The target is the bacterial large ribosomal subunit protein bL21: MYAVLVTGGKQYRVAQGEKLRIEKLEVEVGSEIKFDNILLLGDSDGIKIGDALSGAAVTATVLSQGRADKVRIIKFRRRKHHMKRQGHRQYYTEIEITGIAGGSK

The starting binder is an antibody Fv: VH: QVQLVQSGAEVKKPGSSVKVSCKASGGTDTGGARSWVRQAPGQGLEYLGWINPNANREKYNEKFKGRVTITADKSTSTAYMELSSLRSEDTAVYYCARLPIVTVNGESEEYWGQGTMVTVSS VL: DVVMTQSPLSLPVTLGQPASISCRSSQSLLLFDGFQLFYWFQQRPGQSPRRLIYKVSELDSGVPDRFSGSGSGTDFTLKISRVEAEDVGVYYCMQSLDGLRTFGQGTKLEIK

Predicted complex (target, then binder):
Amino acid sequence: MYAVLVTGGKQYRVAQGEKLRIEKLEVEVGSEIKFDNILLLGDSDGIKIGDALSGAAVTATVLSQGRADKVRIIKFRRRKHHMKRQGHRQYYTEIEITGIAGGSK
Amino acid sequence: QVQLVQSGAEVKKPGSSVKVSCKASGGTDTGGARSWVRQAPGQGLEYLGWINPNANREKYNEKFKGRVTITADKSTSTAYMELSSLRSEDTAVYYCARLPIVTVNGESEEYWGQGTMVTVSS
Amino acid sequence: DVVMTQSPLSLPVTLGQPASISCRSSQSLLLFDGFQLFYWFQQRPGQSPRRLIYKVSELDSGVPDRFSGSGSGTDFTLKISRVEAEDVGVYYCMQSLDGLRTFGQGTKLEIK
Repeated sequence: MYAVLVTGGKQYRVAQGEKLRIEKLEVEVGSEIKFDNILLLGDSDGIKIGDALSGAAVTATVLSQGRADKVRIIKFRRRKHHMKRQGHRQYYTEIEITGIAGGSK
Repeated sequence: QVQLVQSGAEVKKPGSSVKVSCKASGGTDTGGARSWVRQAPGQGLEYLGWINPNANREKYNEKFKGRVTITADKSTSTAYMELSSLRSEDTAVYYCARLPIVTVNGESEEYWGQGTMVTVSS
Repeated sequence: DVVMTQSPLSLPVTLGQPASISCRSSQSLLLFDGFQLFYWFQQRPGQSPRRLIYKVSELDSGVPDRFSGSGSGTDFTLKISRVEAEDVGVYYCMQSLDGLRTFGQGTKLEIK
């Protein structure tokens, strides 16, 4: 079974036992998160969307709080041409998926 | 509405072990992390570590290097803390707690057990 | 280890007067966007600890609004606007930067 959940304005396809980095959340390491914004559930019987997702949830454990590697700052310098690309800092919350609850049937 | 109930007080001799239980009741959530804290007489709080039984993950305070083991039994909603090679300075009240569960609407409460007095004397 | 240092360690207060407790961490607790894993706990006489405040300033459920928390980086403060008899006990600050909590020494609040 897998799910597509939404957190921090981003979508994540997840399966039980999977570790992933998500958009940062204000959570303590070791705590549990319950995600209830589920777009899709999939299993061997097919895909559930829309009203079939009533009661669907994904649970996860917080593994760490961190910052992703800095995006390389590229300053393209030639005489009268300038091209700047600003690096941005990406904070993340690392989680492990511990459960995927199905929606209504 | 979750209640954490710990096992009773214990008197132990130096060099022995103690295993304290912490059972969650009155709620439906067995998946939250359980943590352990101790308080020696007249002193402050000292963290031992935690277990998240759903992720099969635990983390320990290095001060206790190999003497503390934290386990959980999901079928009974019970966490355990075992401290081995006991010394007189391990005399303390041992508390368990359940860390909050986080949702989009905020955090649940953090629940604490009543504490278990462990006395180590010769 | 992140060391948490409280001041004062003993705080006698007249009933109805304000109280203030300071806590300093040995390193900055800032993560992102002002997020800080900093907490206040209360332990009434003969009772287990109780969380009062999380995320520096967020009151836990059932905590009276006479309690407030503030601070950033390494310096944090708990305030009680009007001390009541039920506020007697020991107050602990706590941090959880890497999931291993450390507590301050405690501040014993008493009515004088």

The site centres on target residues K24 to D36, a loop and strand carrying the acidic E26, E28 and E32, and extends to strand residues including T61, Q65, Y91 and E96. Binder residues are marked heavy-chain or light-chain, and all others are the target's. Numbering is sequential along each chain, not by an antibody scheme. All structures and binding changes here are computed, not measured in the lab.

Q: Heavy-chain L99 only grazes E28, G30 and S31, and light-chain V56 has no lasting target contact. Is complex formation favoured or disfavoured by heavy-chain L99→K with light-chain V56→A?

A: Favoured, by prediction, and this mutant becomes the running best. The lysine rests against all three residues, forms a salt bridge with E28 and hydrogen-bonds to the V29 backbone. The alanine stays off the target. A positive charge beside the acidic loop is the likelier cause, though the two mutations are not separated.

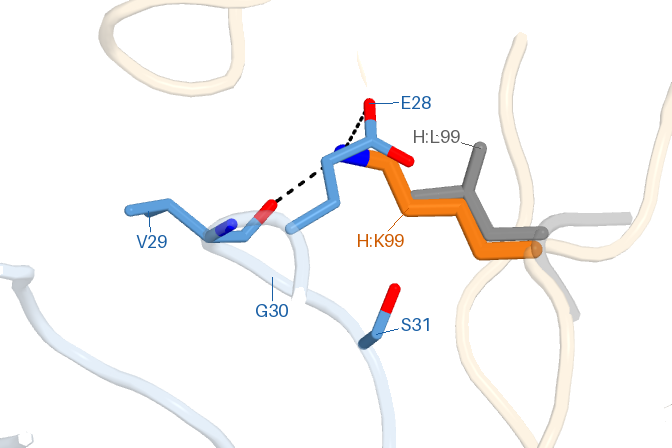
Heavy-chain L99→K beside E28, V29, G30 and S31, with the old side chain gray, the new one orange and target residues blue. Only one of the repeated predictions is pictured each time, with dashes for its possible hydrogen bonds; the discussion ignores those that don't recur across predictions.

Q: Heavy-chain N52 hydrogen-bonds to T61 and the G30 backbone, while light-chain F32 lies against K24, L25, E26 and Y91. What are heavy-chain N52→D and light-chain F32→W likely to do to binding?

A: Likely diminish it, so neither is kept. The aspartate holds T61 but releases G30. The tryptophan adds contact with Q65 and a hydrogen bond to E26, while light-chain D33 loses its salt bridge to K24. Either extra negative charge near an acidic site or the bulkier ring could be responsible.

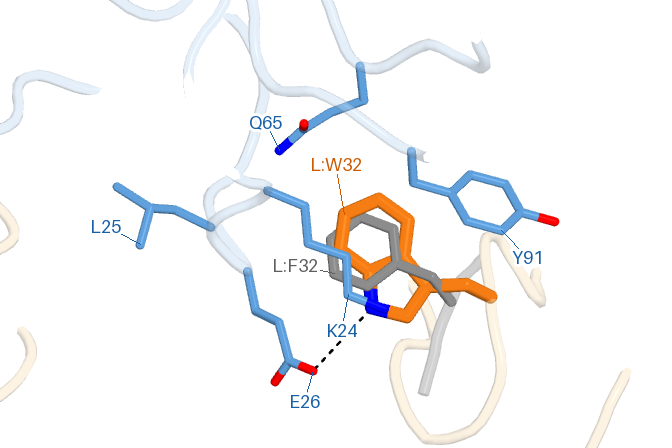
Light-chain F32→W with K24, L25, E26, Q65 and Y91.

Q: Light-chain R101 forms a salt bridge with E28. How would binding shift if the binder took on light-chain R101→H?

A: It is predicted to stay about level, and the arginine remains. Histidine hydrogen-bonds to E28 instead. Heavy-chain K99 still supplies a countercharge, which may make a polar partner sufficient here.

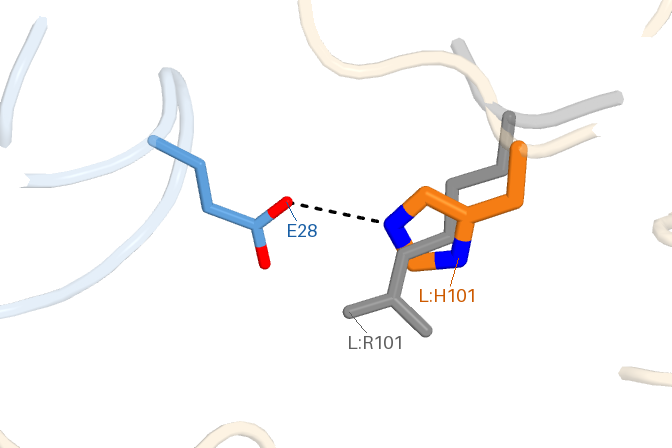
Light-chain R101→H beside E28.

Q: Heavy-chain N52 sits against T61, hydrogen-bonding to it and to the G30 backbone. How would you characterise the effect of heavy-chain N52→S?

A: Favourable: predicted binding improves, and the serine joins the running best. It keeps the T61 contacts and gives up the G30 bond, while heavy-chain R98 gains a salt bridge with E32. Aspartate loses the same bond, so that loss alone hardly explains the earlier setback. A small, uncharged hydroxyl may simply fit better beside T61.

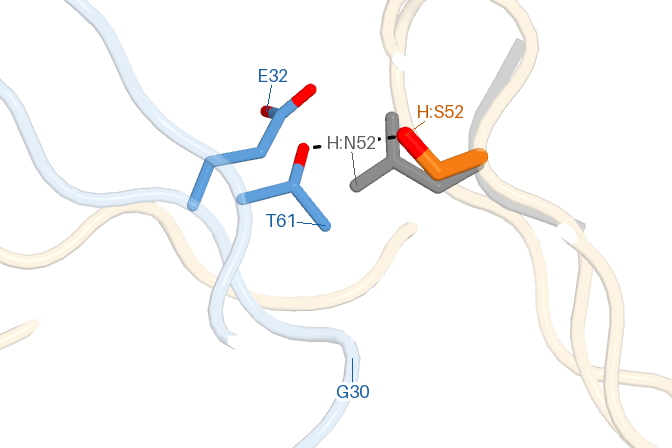
Heavy-chain N52→S with G30, E32 and T61.

Q: Heavy-chain K99, in CDR-H3, now pairs with E28 and touches G30 and S31. Does heavy-chain K99→R favour or disfavour complex formation?

A: Neither, as modelled, so lysine stays. Arginine preserves the salt bridge and G30 contact and hydrogen-bonds to the V29 backbone. The shared positive charge seems to matter more than the shape carrying it.

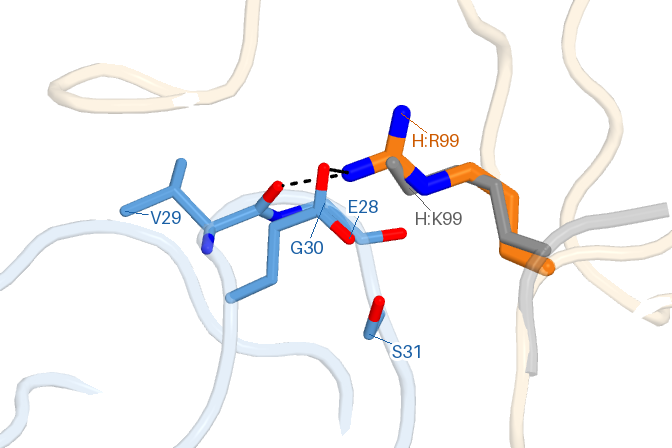
Heavy-chain K99→R with E28, V29, G30 and S31.

Q: Heavy-chain A55, in CDR-H2, rests on T61. What is heavy-chain A55→T likely to do to binding?

A: Likely nothing, and the running best stands. Threonine reaches E96 as well as T61, but heavy-chain R57 and R98 lose their salt bridges to E96 and E32, respectively. Gains and losses may cancel.

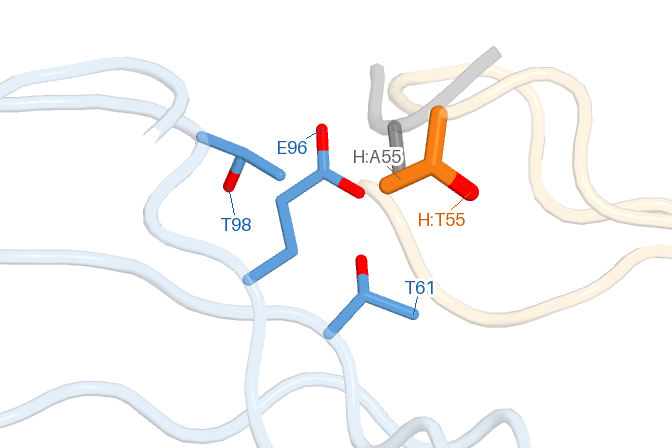
Heavy-chain A55→T with T61, E96 and T98.

Q: Heavy-chain T103, in CDR-H3, just brushes K34. How would binding shift with heavy-chain T103→Y?

A: No real shift is predicted, so threonine stays. The tyrosine ring settles against K34, but covering a flexible lysine probably earns little.

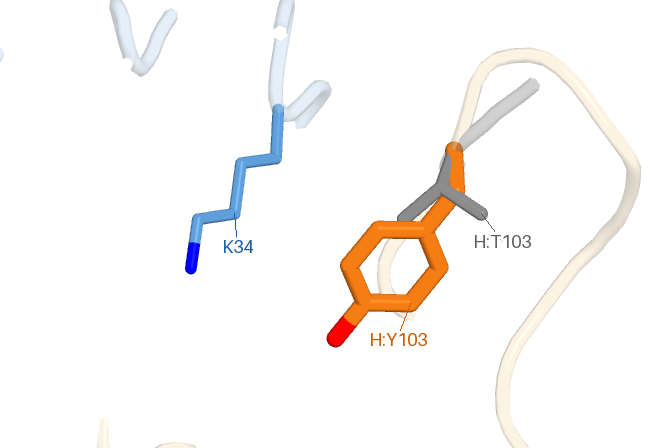
Heavy-chain T103→Y beside K34.

Q: Heavy-chain G31 scarcely meets E32. Heavy-chain V102 touches V27 and makes backbone-to-backbone hydrogen bonds with E32 and K34. What is the effect of heavy-chain G31→K with heavy-chain V102→F?

A: Neutral: computed binding is essentially unaltered, and neither is carried forward. The lysine finds no steady partner. The phenylalanine spreads over L25, V27 and I33 and retains the backbone bonds, which may count for more here than side-chain size.

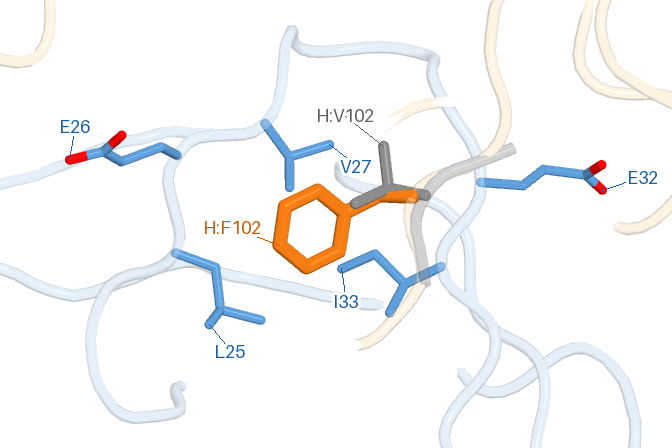
Heavy-chain V102→F with L25, E26, V27, E32 and I33.

Q: Heavy-chain T103 skims K34, while light-chain L31 lies against Q65 and Y91, its backbone hydrogen-bonding to Y91. Is the complex favoured or disfavoured by heavy-chain T103→I with light-chain L31→Y?

A: Disfavoured in the prediction, so both are dropped. Isoleucine still hardly reaches K34. Tyrosine keeps the packing and bonds to the Q65 and G66 backbones, but the bond to Y91 disappears. The larger ring may displace CDR-L1, although the isoleucine cannot be ruled out.

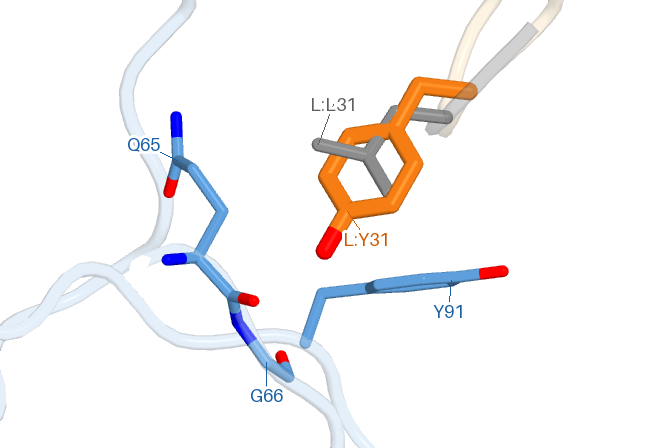
Light-chain L31→Y with Q65, G66 and Y91.

Q: Light-chain Y39 makes only glancing contact with E28. How would binding shift if the binder took on light-chain Y39→K?

A: It is expected to hold steady, and tyrosine is retained. The lysine forms a salt bridge with E28. That glutamate already pairs with heavy-chain K99 and light-chain R101, so further positive charge may be redundant.

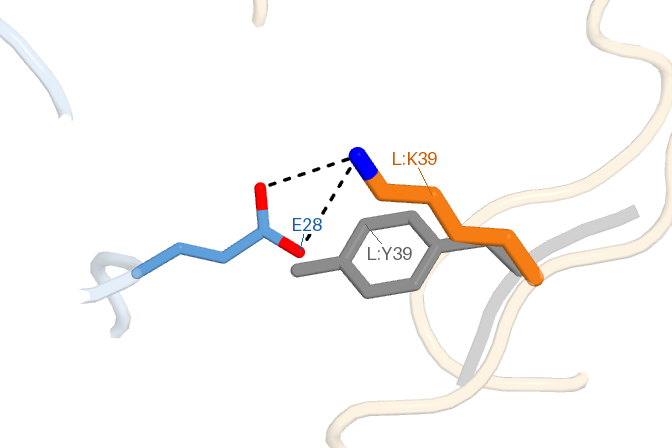
Light-chain Y39→K beside E28.

Q: Heavy-chain K99 pairs with E28 and touches G30 and S31, while light-chain D98 grazes V29. How would you characterise heavy-chain K99→L with light-chain D98→W?

A: Strongly unfavourable: predicted binding suffers greatly, and the running best stands. Leucine keeps only the G30 contact, and tryptophan has no stable hold on the target. Light-chain F32 also slips off L25, and light-chain F35 off V27. The lost salt bridge probably hurts, and the bulky tryptophan may compound this by disturbing nearby loops.

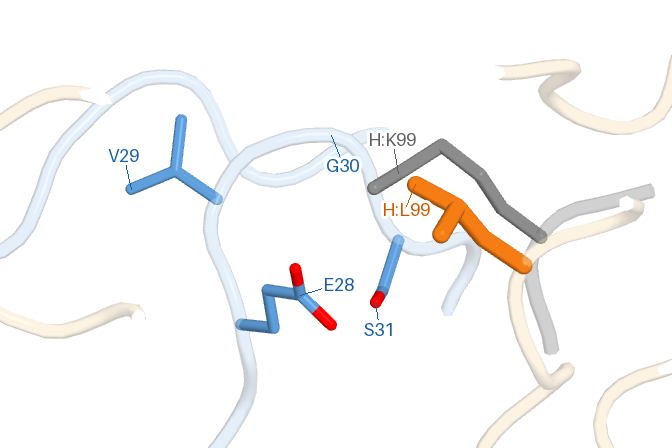
Heavy-chain K99→L with E28, V29, G30 and S31.

Q: Heavy-chain E109, in CDR-H3, has no persistent contact with the target. Is complex formation favoured or disfavoured by heavy-chain E109→P?

A: Favoured, as computed, and this mutant becomes the running best. Proline makes no steady contact either, so direct contacts do not explain the gain. Elsewhere, heavy-chain I101 settles onto I33 and K34 and heavy-chain A33 onto E32, while heavy-chain R98 loses its salt bridge and heavy-chain K99 leaves G30 and S31. Proline may stiffen the loop, or removing a negative charge may help near an acidic surface.

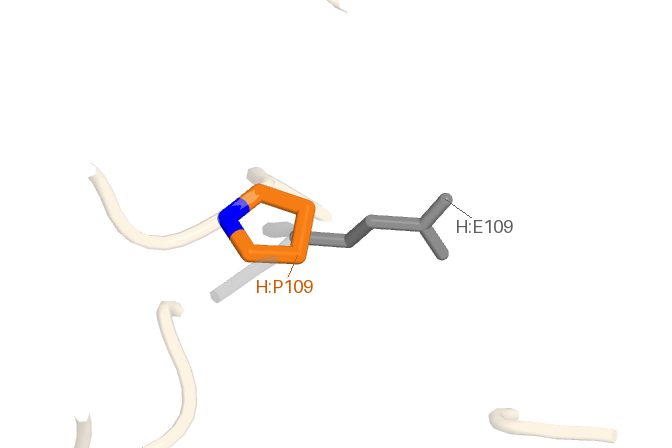
Heavy-chain E109→P, with no target residue near enough to be drawn.

Q: Light-chain F32, in CDR-L1, nestles among K24, L25, E26 and Y91. What is light-chain F32→L likely to do to binding?

A: Likely diminish it, so phenylalanine stays. Leucine touches only Y91, and the salt bridge from light-chain D33 to K24 goes too. A flat aromatic ring apparently spans this patch in a way that a smaller, branched side chain cannot.

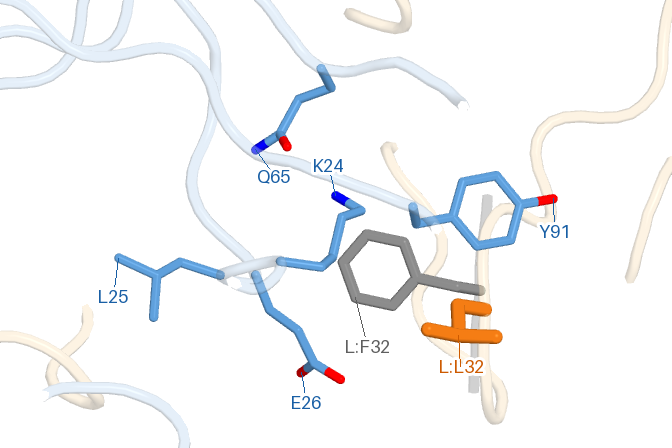
Light-chain F32→L with K24, L25, E26, Q65 and Y91.

Q: Heavy-chain K99 now makes just its salt bridge with E28, and light-chain D98 brushes V29. How would binding shift with heavy-chain K99→L and light-chain D98→N?

A: It is predicted to weaken, and neither mutation is kept. Leucine touches G30 but cannot pair with E28, and heavy-chain A33 and N54 lose hydrogen bonds to E32. Asparagine brushes V29 as aspartate does, which points to the missing lysine as the likelier cause.

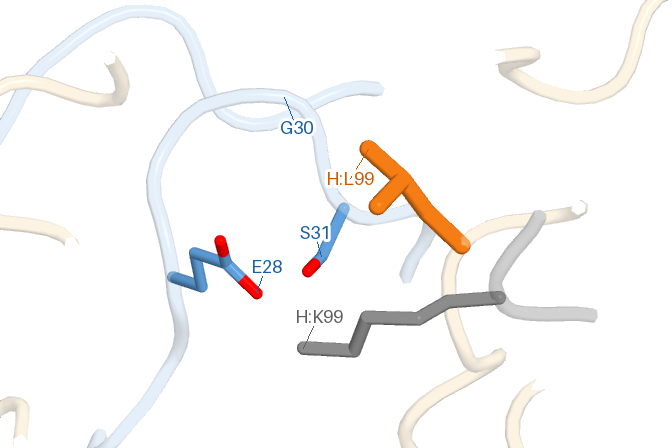
Heavy-chain K99→L with E28, G30 and S31.

Q: Heavy-chain K99 pairs with E28, while light-chain A56 has no regular target contact. What is the effect of heavy-chain K99→L with light-chain A56→V, which restores both starting residues?

A: Unfavourable: modelled binding suffers, and the running best is unchanged. Leucine again trades the salt bridge for G30 contact, and valine stays off the target. Every mutant returning to this leucine fares worse, whatever accompanies it, which suggests that the charge matters.

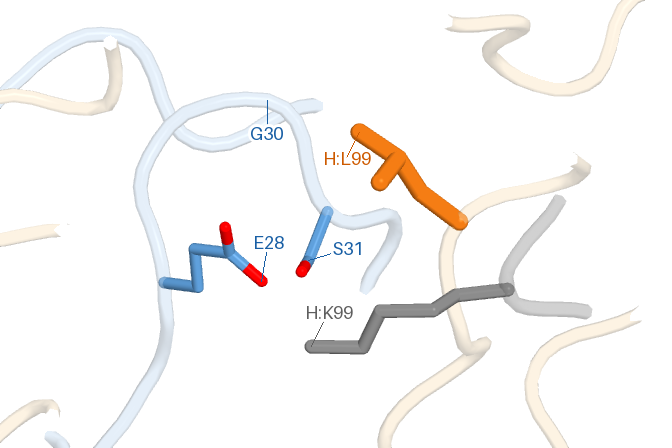
Heavy-chain K99→L beside E28, G30 and S31.

Q: Light-chain D33 forms a salt bridge with K24. Does light-chain D33→S favour or disfavour complex formation?

A: Neither; predicted formation is about the same, and aspartate stays. Serine gives up the bridge and only grazes E26. This pairing seems dispensable, so its loss probably does not explain the setbacks in the mutants at light-chain F32.

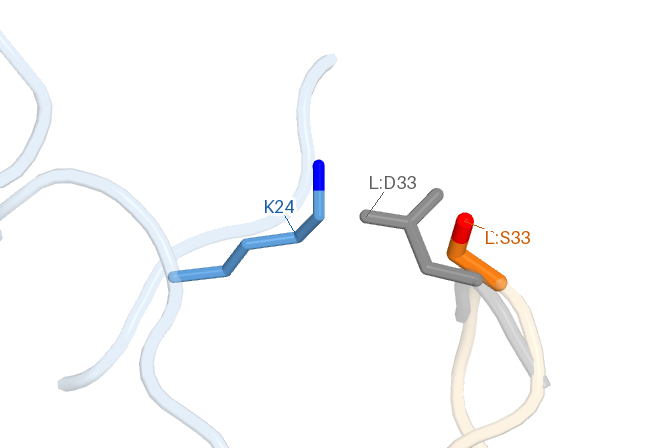
Light-chain D33→S beside K24.

The best design overall carries heavy-chain N52→S, L99→K and E109→P, plus light-chain V56→A. It is predicted to bind far better than the start, with a confidently modelled interface.

Its sequence is: VH: QVQLVQSGAEVKKPGSSVKVSCKASGGTDTGGARSWVRQAPGQGLEYLGWISPNANREKYNEKFKGRVTITADKSTSTAYMELSSLRSEDTAVYYCARKPIVTVNGESPEYWGQGTMVTVSS VL: DVVMTQSPLSLPVTLGQPASISCRSSQSLLLFDGFQLFYWFQQRPGQSPRRLIYKASELDSGVPDRFSGSGSGTDFTLKISRVEAEDVGVYYCMQSLDGLRTFGQGTKLEIK

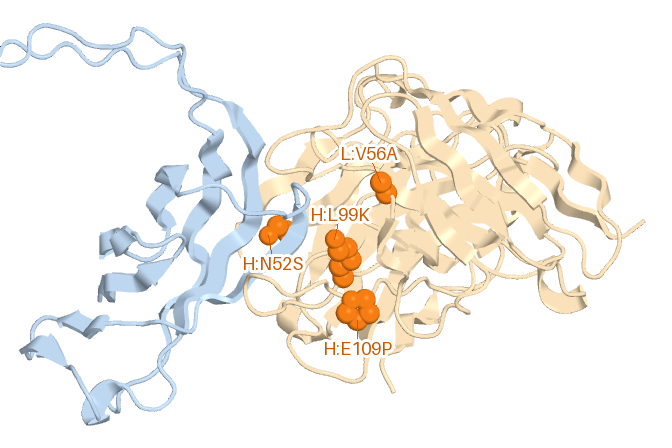
The whole final complex, with the target pale blue, the binder pale orange and side chains that differ from the start as orange spheres.

Above all, the predictions favour a positive side chain at heavy-chain 99, lysine or arginine, facing E28. With that in place, histidine serves at light-chain 101, and another lysine at light-chain 39 adds nothing evident. They also favour phenylalanine at light-chain 32, spanning K24 to E26 and Y91, a small, neutral serine at heavy-chain 52 beside T61, and proline at heavy-chain 109, which appears to act indirectly. CDR-H3 pairs its backbone with the target strand at K34, and mutants with larger rings at heavy-chain 102 or 103 gain contacts without predicted benefit.

The predictions argue against leucine at heavy-chain 99 or light-chain 32. Aspartate at heavy-chain 52, isoleucine at heavy-chain 103, tyrosine at light-chain 31 and tryptophan at light-chain 32 or 98 also deserve caution, though each appears only alongside another mutation.